# Substitutions in a minibinder against a 2Fe-2S ferredoxin

The target was a 2Fe-2S ferredoxin from Candidatus Kryptonia: MPVIDFAPLGVKIECEEGKTIFEVAKSNSIPIAESCNGDKICGHCRVQIIEGAENLSEPDFDEMKLMKEKNFSQDERLACAVKVYGDVRIKTSYW

The starting design was an 82-residue minibinder: GRLRRELIAFNRELFRRFPELRREMSERQVRRFANRYASSSQARSVRLHLEFHQRRYAAARSPEEAREAARKFIEFQRIQLQ

Structure prediction before any mutation:
Amino acid sequence: MPVIDFAPLGVKIECEEGKTIFEVAKSNSIPIAESCNGDKICGHCRVQIIEGAENLSEPDFDEMKLMKEKNFSQDERLACAVKVYGDVRIKTSYW
Amino acid sequence: GRLRRELIAFNRELFRRFPELRREMSERQVRRFANRYASSSQARSVRLHLEFHQRRYAAARSPEEAREAARKFIEFQRIQLQ
């Protein structure tokens, strides 16, 4: 089972494959910025991938569009769009 | 509501202790954040963030740790306003 390591928080959460980072965070009361409840509109659920980017889904059209519009860095993903298939370590600027 | 007042109060405490943080987020922006999100569908998420950062701030063992906790909460609010 994939493990999401919310590194600055010292919290690791096991999840089923194919879950988004956003839904795992919300289900486990991990504070994650958002203003659209994960509808891929606001871009506020930006996370930086520290390790395990190869274990994540490839960005789809909606994610790529929003990342471009919001000037994401190359190591950043939209938590409400990106799905997890293996271990990953992530952070945000406010953890 | 209560959440709005709590948000304003916490930011006021942070600015009182670390005045330089006003350069990162103005009191007008704090009021806008609180008004927009305290009674919205994001209110529960905002309360989770508030409580998380309040605990980190209260647990700080040095002024430097307290300042960093304050800066992190300010950063969260700035992101939400973008």
């Amino acid at each position: 089972m994939p493990v999401i390591d919310f590194a600055p928080l010292g919290v690791k959460i096991e999840c089923e494959e194919g879950k988004t980072i956003f839904e795992v965070a919300k289900s486990n009361s991990i504070p994650i910025a958002e203003s659209c409840n994960g509808d891929k509109i606001c871009g506020h659920c930006r996370v930086q991938i520290i390790e395990g980017a190869e274990n994540l889904s490839e960005p789809d059209f909606d994610e790529m569009k929003l990342m471009k519009e919001k000037n994401f860095s190359q190591d950043e993903r939209l938590a409400c769009a990106v799905k997890v298939y293996g271990d990953v370590r992530i952070k945000t600027s406010y953890w | 509501g209560r959440l709005r007042r709590e948000l304003i109060a916490f930011n006021r405490e942070l600015f009182r202790r670390f005045p330089e943080l006003r350069r990162e987020m103005s009191e007008r922006q704090v009021r806008r954040f609180a008004n927009r999100y305290a009674s919205s569908s994001q209110a529960r998420s905002v309360r989770l963030h508030l409580e998380f950062h309040q605990r980190r701030y209260a647990a700080a063992r040095s002024p430097e740790e307290a300042r960093e906790a304050a800066r992190k909460f300010i950063e969260f609010q700035r992101i939400q306003l973008q």

The site lay mostly in the target's loops. P31, A33, Y94 and W95, along with the helical L9, offered nonpolar surface, while K26, E34, S35, H44, S93 and exposed backbone offered hydrogen-bonding partners. The binder met this site mainly with helices 4 and 5.

All structures and binding outcomes here were computed predictions, and none was measured. Each step began from the baseline, the best design so far, and its substitutions were kept only if it ranked better.

## Step 1: L48A

L48A, in helix 4, reduced predicted binding. The leucine had rested against the target's S29 and P31, whereas alanine kept no consistent contact. Its methyl group was probably too short to cover this patch.

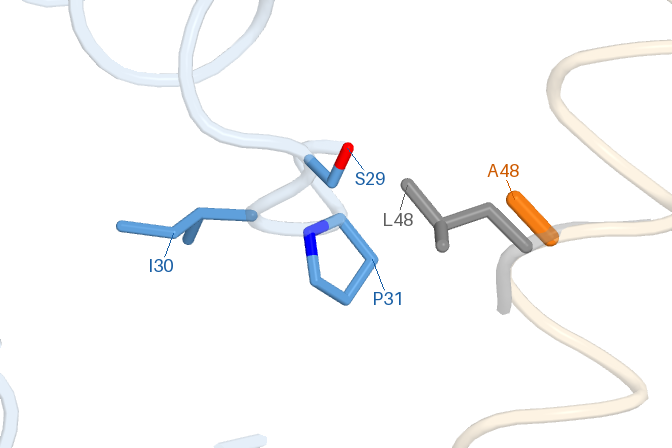
L48A near target S29, I30 and P31, with the old side chain gray, the new one orange and target residues blue. Throughout, dashed lines are the polar contacts of just the one model drawn; the discussion ignores those that don't recur across predictions.

## Step 2: F76E

With F76E in helix 5, the design ranked worse. Glutamate still touched the target's A33 and Y94, but a charge likely suited these neighbors less than an aromatic ring did. Binder L48 also lost its contacts, and H49 its hydrogen bond to the backbone of target I32.

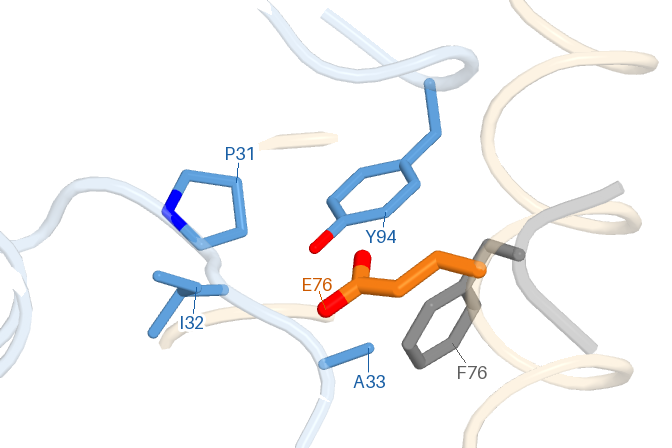
F76E among target P31, I32, A33 and Y94.

## Step 3: Q42R and I79E

Predicted affinity was far lower with Q42R and I79E. In helix 4, Q42 had touched target E34 and S35, hydrogen-bonding to the latter's backbone. In helix 5, I79 had lain against target H44 and Y94. The variant could not be placed reliably, so neither substitution could be singled out.

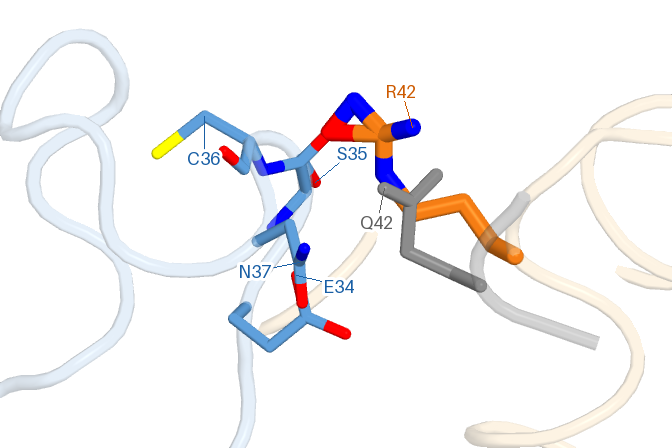
Q42R beside target E34, S35, C36 and N37.

## Step 4: F52K and Q82L

F52K in helix 4, paired with Q82L at the binder's tail, ranked far worse. F52 had covered target L9 and P31, and the backbone of Q82 had hydrogen-bonded to target H44. No dependable binding arrangement emerged. Putting a charge on a nonpolar patch was a plausible cause, though Q82L may have contributed.

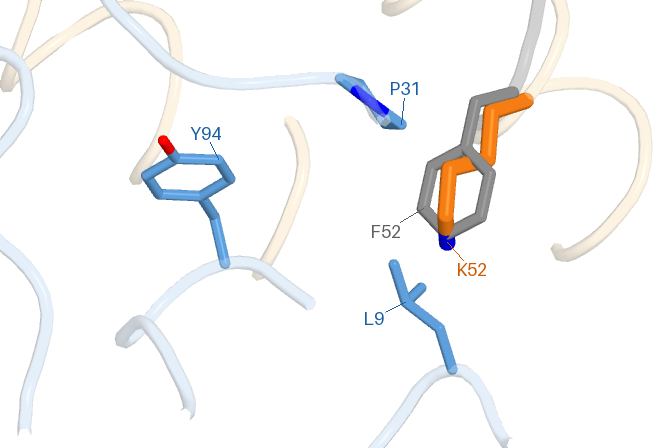
F52K near target L9, P31 and Y94.

## Step 5: L48A and K72R

Combining L48A with K72R lowered predicted affinity. A48 again fell short of target S29 and P31. In helix 5, arginine kept lysine's contacts with target Y94 and W95, including the hydrogen bond to the W95 backbone, but lost the one to the S93 backbone. Since L48A had hurt alone, arginine's own effect remained unclear.

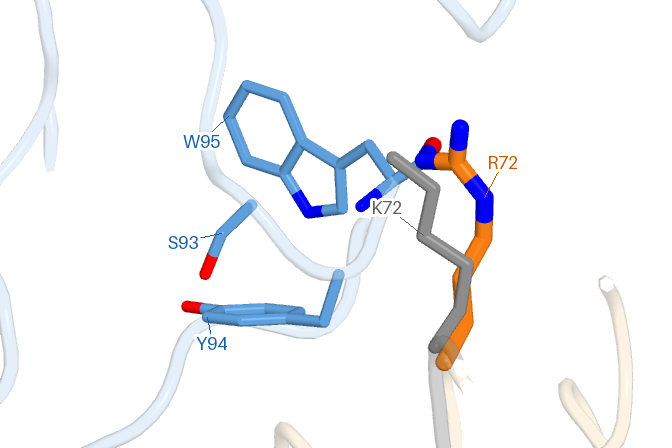
K72R alongside target S93, Y94 and W95.

## Step 6: S45F and E75K

Predicted binding was reduced by S45F with E75K. In helix 4, S45 had only grazed target K26, I32 and E34, and phenylalanine settled against K26. In helix 5, K75 stayed beside target S93 and Y94 but lacked glutamate's hydrogen bond to S93. That loss may have mattered, as may binder Y37 parting from target S35.

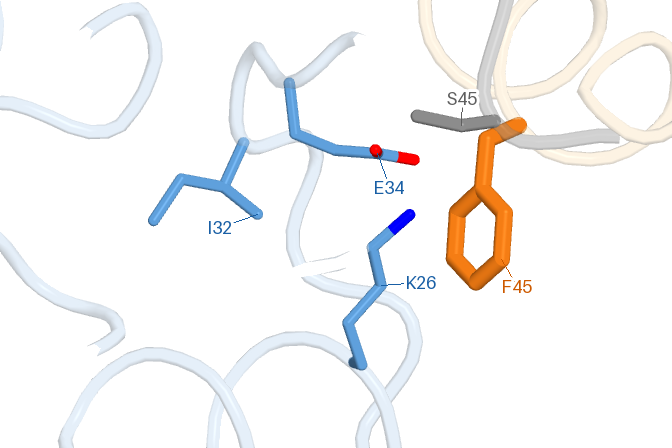
S45F facing target K26, I32 and E34.

## Step 7: F76W and I79N

The helix 5 pair F76W and I79N ranked far worse. Both original side chains had leaned on target Y94, and the variant had no trustworthy placement. Tryptophan may have crowded the site, or asparagine may have been too polar for it.

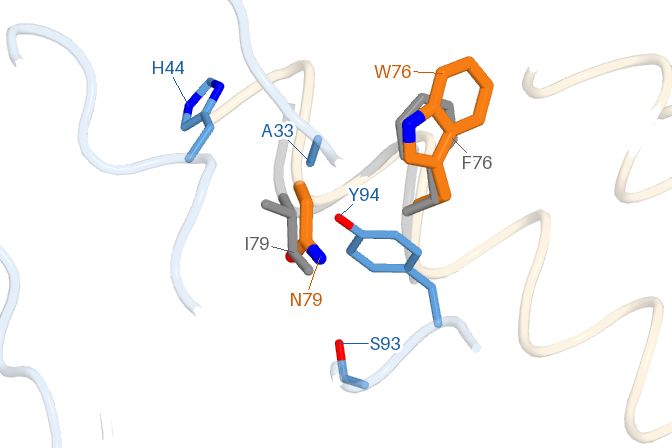
F76W and I79N with target A33, H44, S93 and Y94.

## Step 8: Y37W

Y37W, in helix 3, left predicted binding essentially unchanged. Either ring touched target S35, so the larger one apparently added little, and binder Q80 lost contact with target A33. The baseline kept tyrosine.

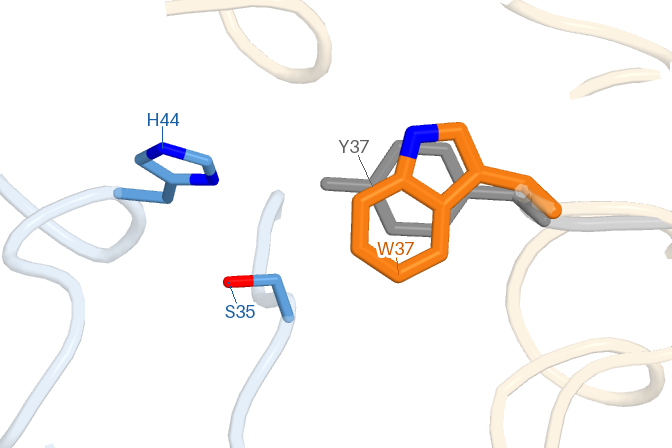
Y37W near target S35 and H44.

## Step 9: S45N and F76L

S45N with F76L improved predicted binding. Where serine had hardly reached the target, asparagine hydrogen-bonded to its K26 and the backbone of I32. Leucine preserved the packing against target A33 and Y94, and binder Q42 gained a hydrogen bond to target E34.

The amide's longer reach offered a likely explanation, although neither substitution was tested alone. Both entered the baseline.

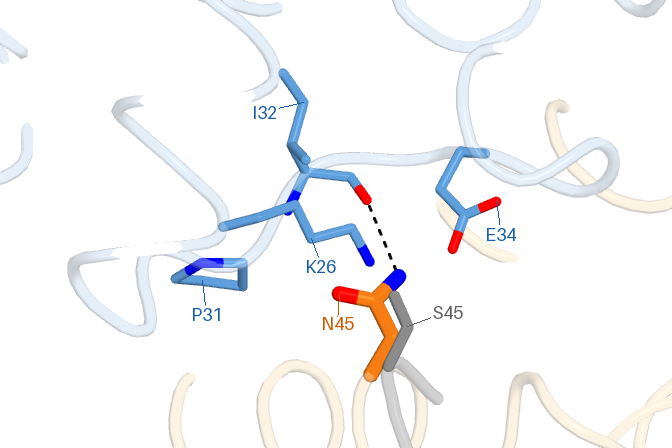
S45N among target K26, P31, I32 and E34.

## Step 10: Q42V and K72D

The design carrying Q42V and K72D ranked worse. Valine touched target E34, S35 and N37 but could not replace glutamine's hydrogen bond to E34. The short aspartate retained target Y94 while losing W95. Binder N45 also lost its bond to target K26. Together, these losses may have outweighed the added packing.

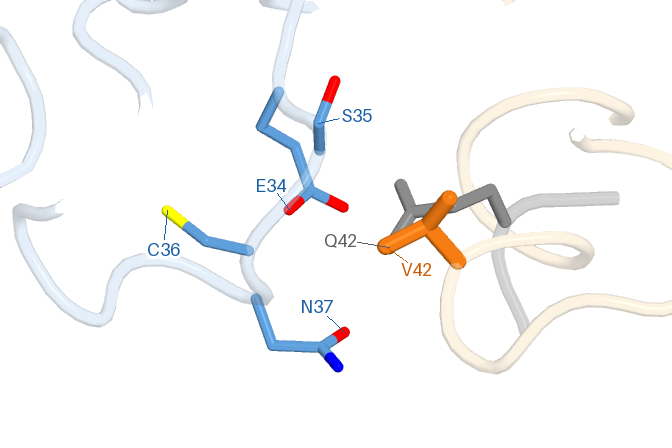
Q42V beside target E34, S35, C36 and N37.

## Step 11: H53R and E75Q

Predicted affinity was lower after H53R and E75Q. In helix 4, arginine kept histidine's hydrogen bond to the backbone of target Y94 but no longer packed against that residue. Q75 contacted target S93 just as glutamate had. Losing the ring at 53 or the charge at 75 could have been responsible.

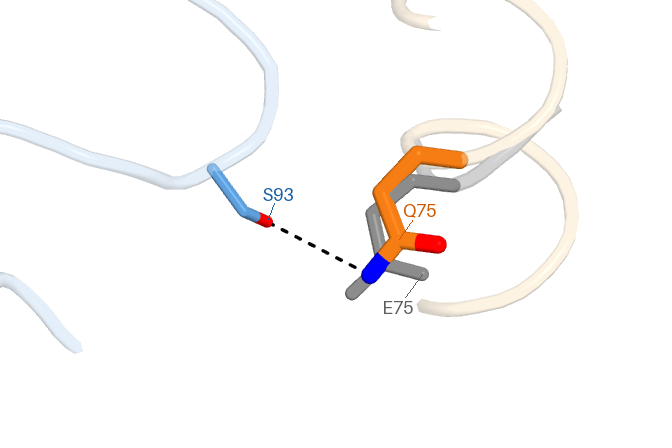
E75Q next to target S93.

## Step 12: F52I and I79V

F52I and I79V together ranked about level with the baseline and were not kept. I52 still covered target L9 and P31, though not W95, while V79 only skimmed its target neighbors. Binder N45 and H49 lost hydrogen bonds, but binder R44, R56 and K72 gained bonds to target S29, P8 and S93, respectively, perhaps compensating.

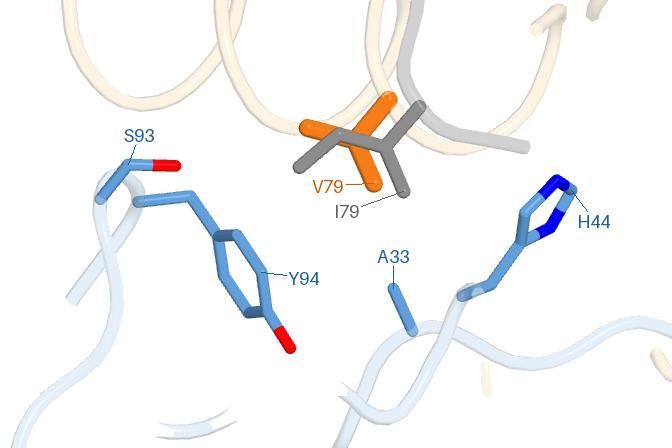
I79V near target A33, H44, S93 and Y94.

## Step 13: H49D

On its own, H49D sharply reduced predicted binding. This helix 4 histidine had nestled among target P31, I32 and Y94 and hydrogen-bonded to the I32 backbone. The variant's position was too uncertain to interpret. Aspartate lacks both the ring and a side-chain hydrogen-bond donor, and its charge was probably costly to bury.

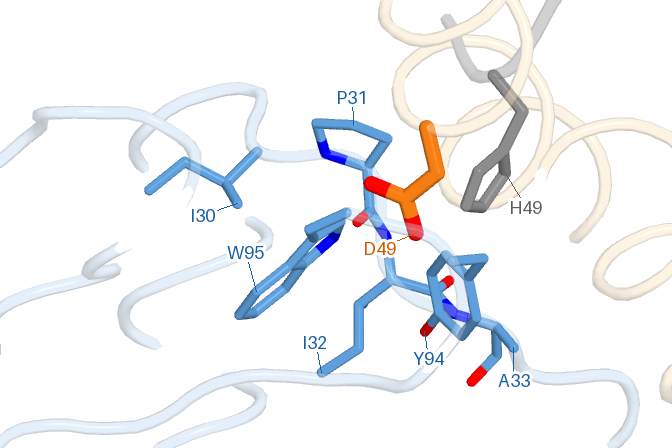
H49D laid onto the earlier design's pose, with target P31, I32, A33 and Y94 nearby.

## Step 14: H53Y

H53Y raised predicted affinity and joined the baseline. Tyrosine maintained the hydrogen bond to the backbone of target Y94, while its packing moved from Y94 to P31. Aromatic rings often sit well against proline, which may explain the gain. Nearby, binder N45 gave up its bond to target I32 and replaced Q42 as a hydrogen-bonding partner of target E34.

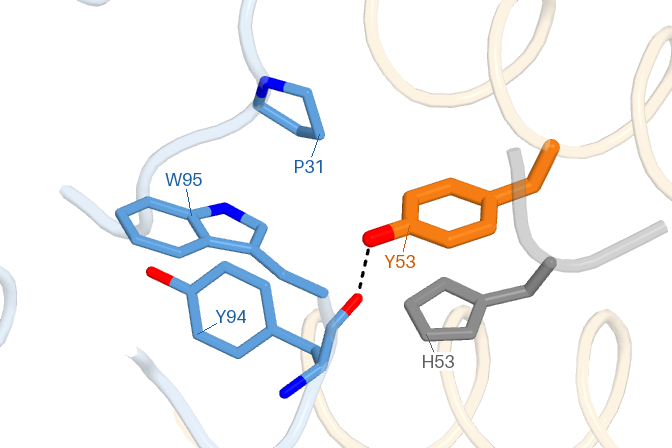
H53Y with target P31, Y94 and W95.

## Step 15: F52A

F52A ranked worse. Phenylalanine had spanned target L9 and P31, whereas alanine merely brushed P31. Given the tolerated pair containing F52I, this position seemed to need nonpolar bulk, though not necessarily a ring.

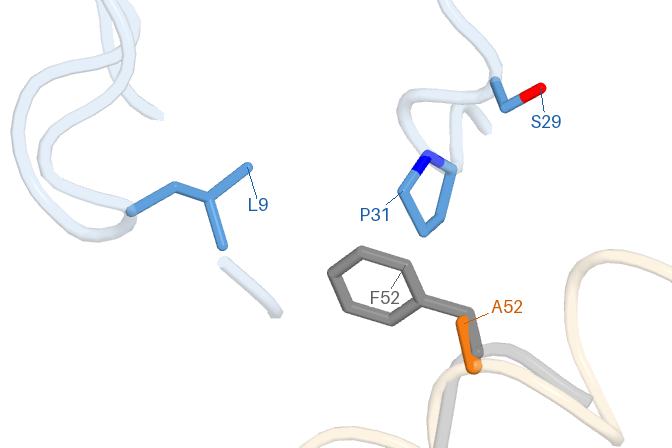
F52A near target L9, S29 and P31.

## Step 16: F15L and K72G

Predicted binding improved with F15L and K72G, and both were carried forward. Position 15, in helix 1, had no lasting target contact before or after. Glycine gave up lysine's packing against target Y94 and W95 and its bond to the W95 backbone.

Meanwhile, binder I79 gained packing against target A33 and H44, and its backbone hydrogen-bonded to H44. Helix 5 may have settled differently, but contacts at the substituted positions did not explain the result.

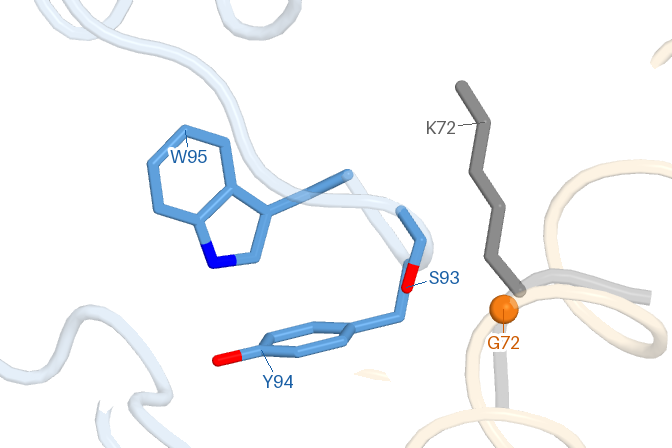
K72G alongside target S93, Y94 and W95.

## Step 17: I79P and Q80H

I79P with Q80H gave far lower predicted affinity. Proline still touched target H44 but lost the hydrogen bond to it and the packing against A33 and Y94. H80 kept glutamine's bond to the backbone of target E34, while its packing shifted from A33 and E34 to S35. Proline may also have distorted helix 5, though its effect was not isolated.

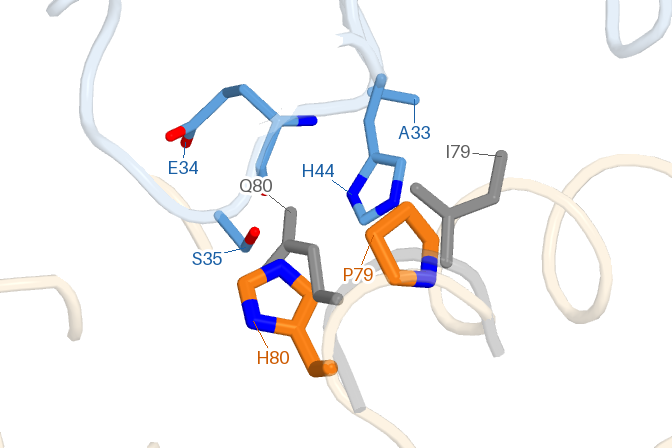
I79P and Q80H, with the old binder laid onto the new pose near target A33, E34, S35 and H44.

## The resulting design

The best design came from step 16 and carried F15L, S45N, H53Y, K72G and F76L: GRLRRELIAFNRELLRRFPELRREMSERQVRRFANRYASSSQARNVRLHLEFYQRRYAAARSPEEAREAARGFIELQRIQLQ

It ranked far better than the start, and its interface was predicted with confidence.

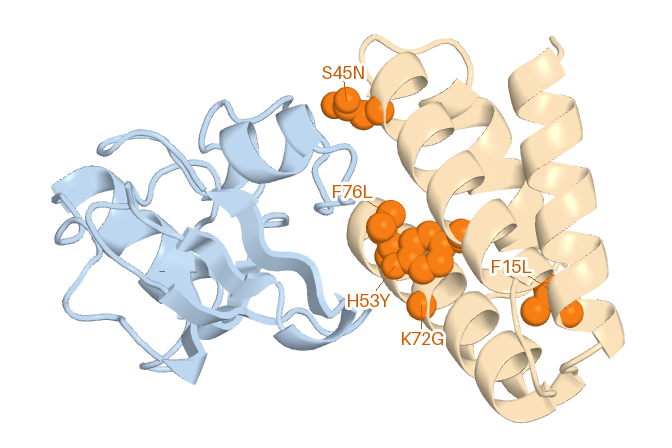
The final complex, with the target pale blue, the binder pale orange and side chains that differ from the start as orange spheres.

## What this target wanted from a binder

Along helix 4, the predictions favored covering target P31 with histidine at 49, a bulky nonpolar residue at 52 and tyrosine at 53, which also hydrogen-bonded to the target's Y94 backbone. Along helix 5, they favored nonpolar side chains such as L76 and I79 against target A33 and Y94, with I79 also reaching target H44.

Polar binder residues completed the interface: N45 hydrogen-bonded to target E34, E75 to target S93, and Q80 to the E34 backbone. Binder Y37 and Q42 lay against target S35, with tryptophan tolerated at 37. Position 72 needed no side chain, at least alongside F15L.

The predictions disfavored acidic residues at binder positions 49 and 76, and alanine at 48 or 52. Lysine at 52 and glutamate, asparagine or proline at 79 also looked worth avoiding, although that evidence came only from paired substitutions.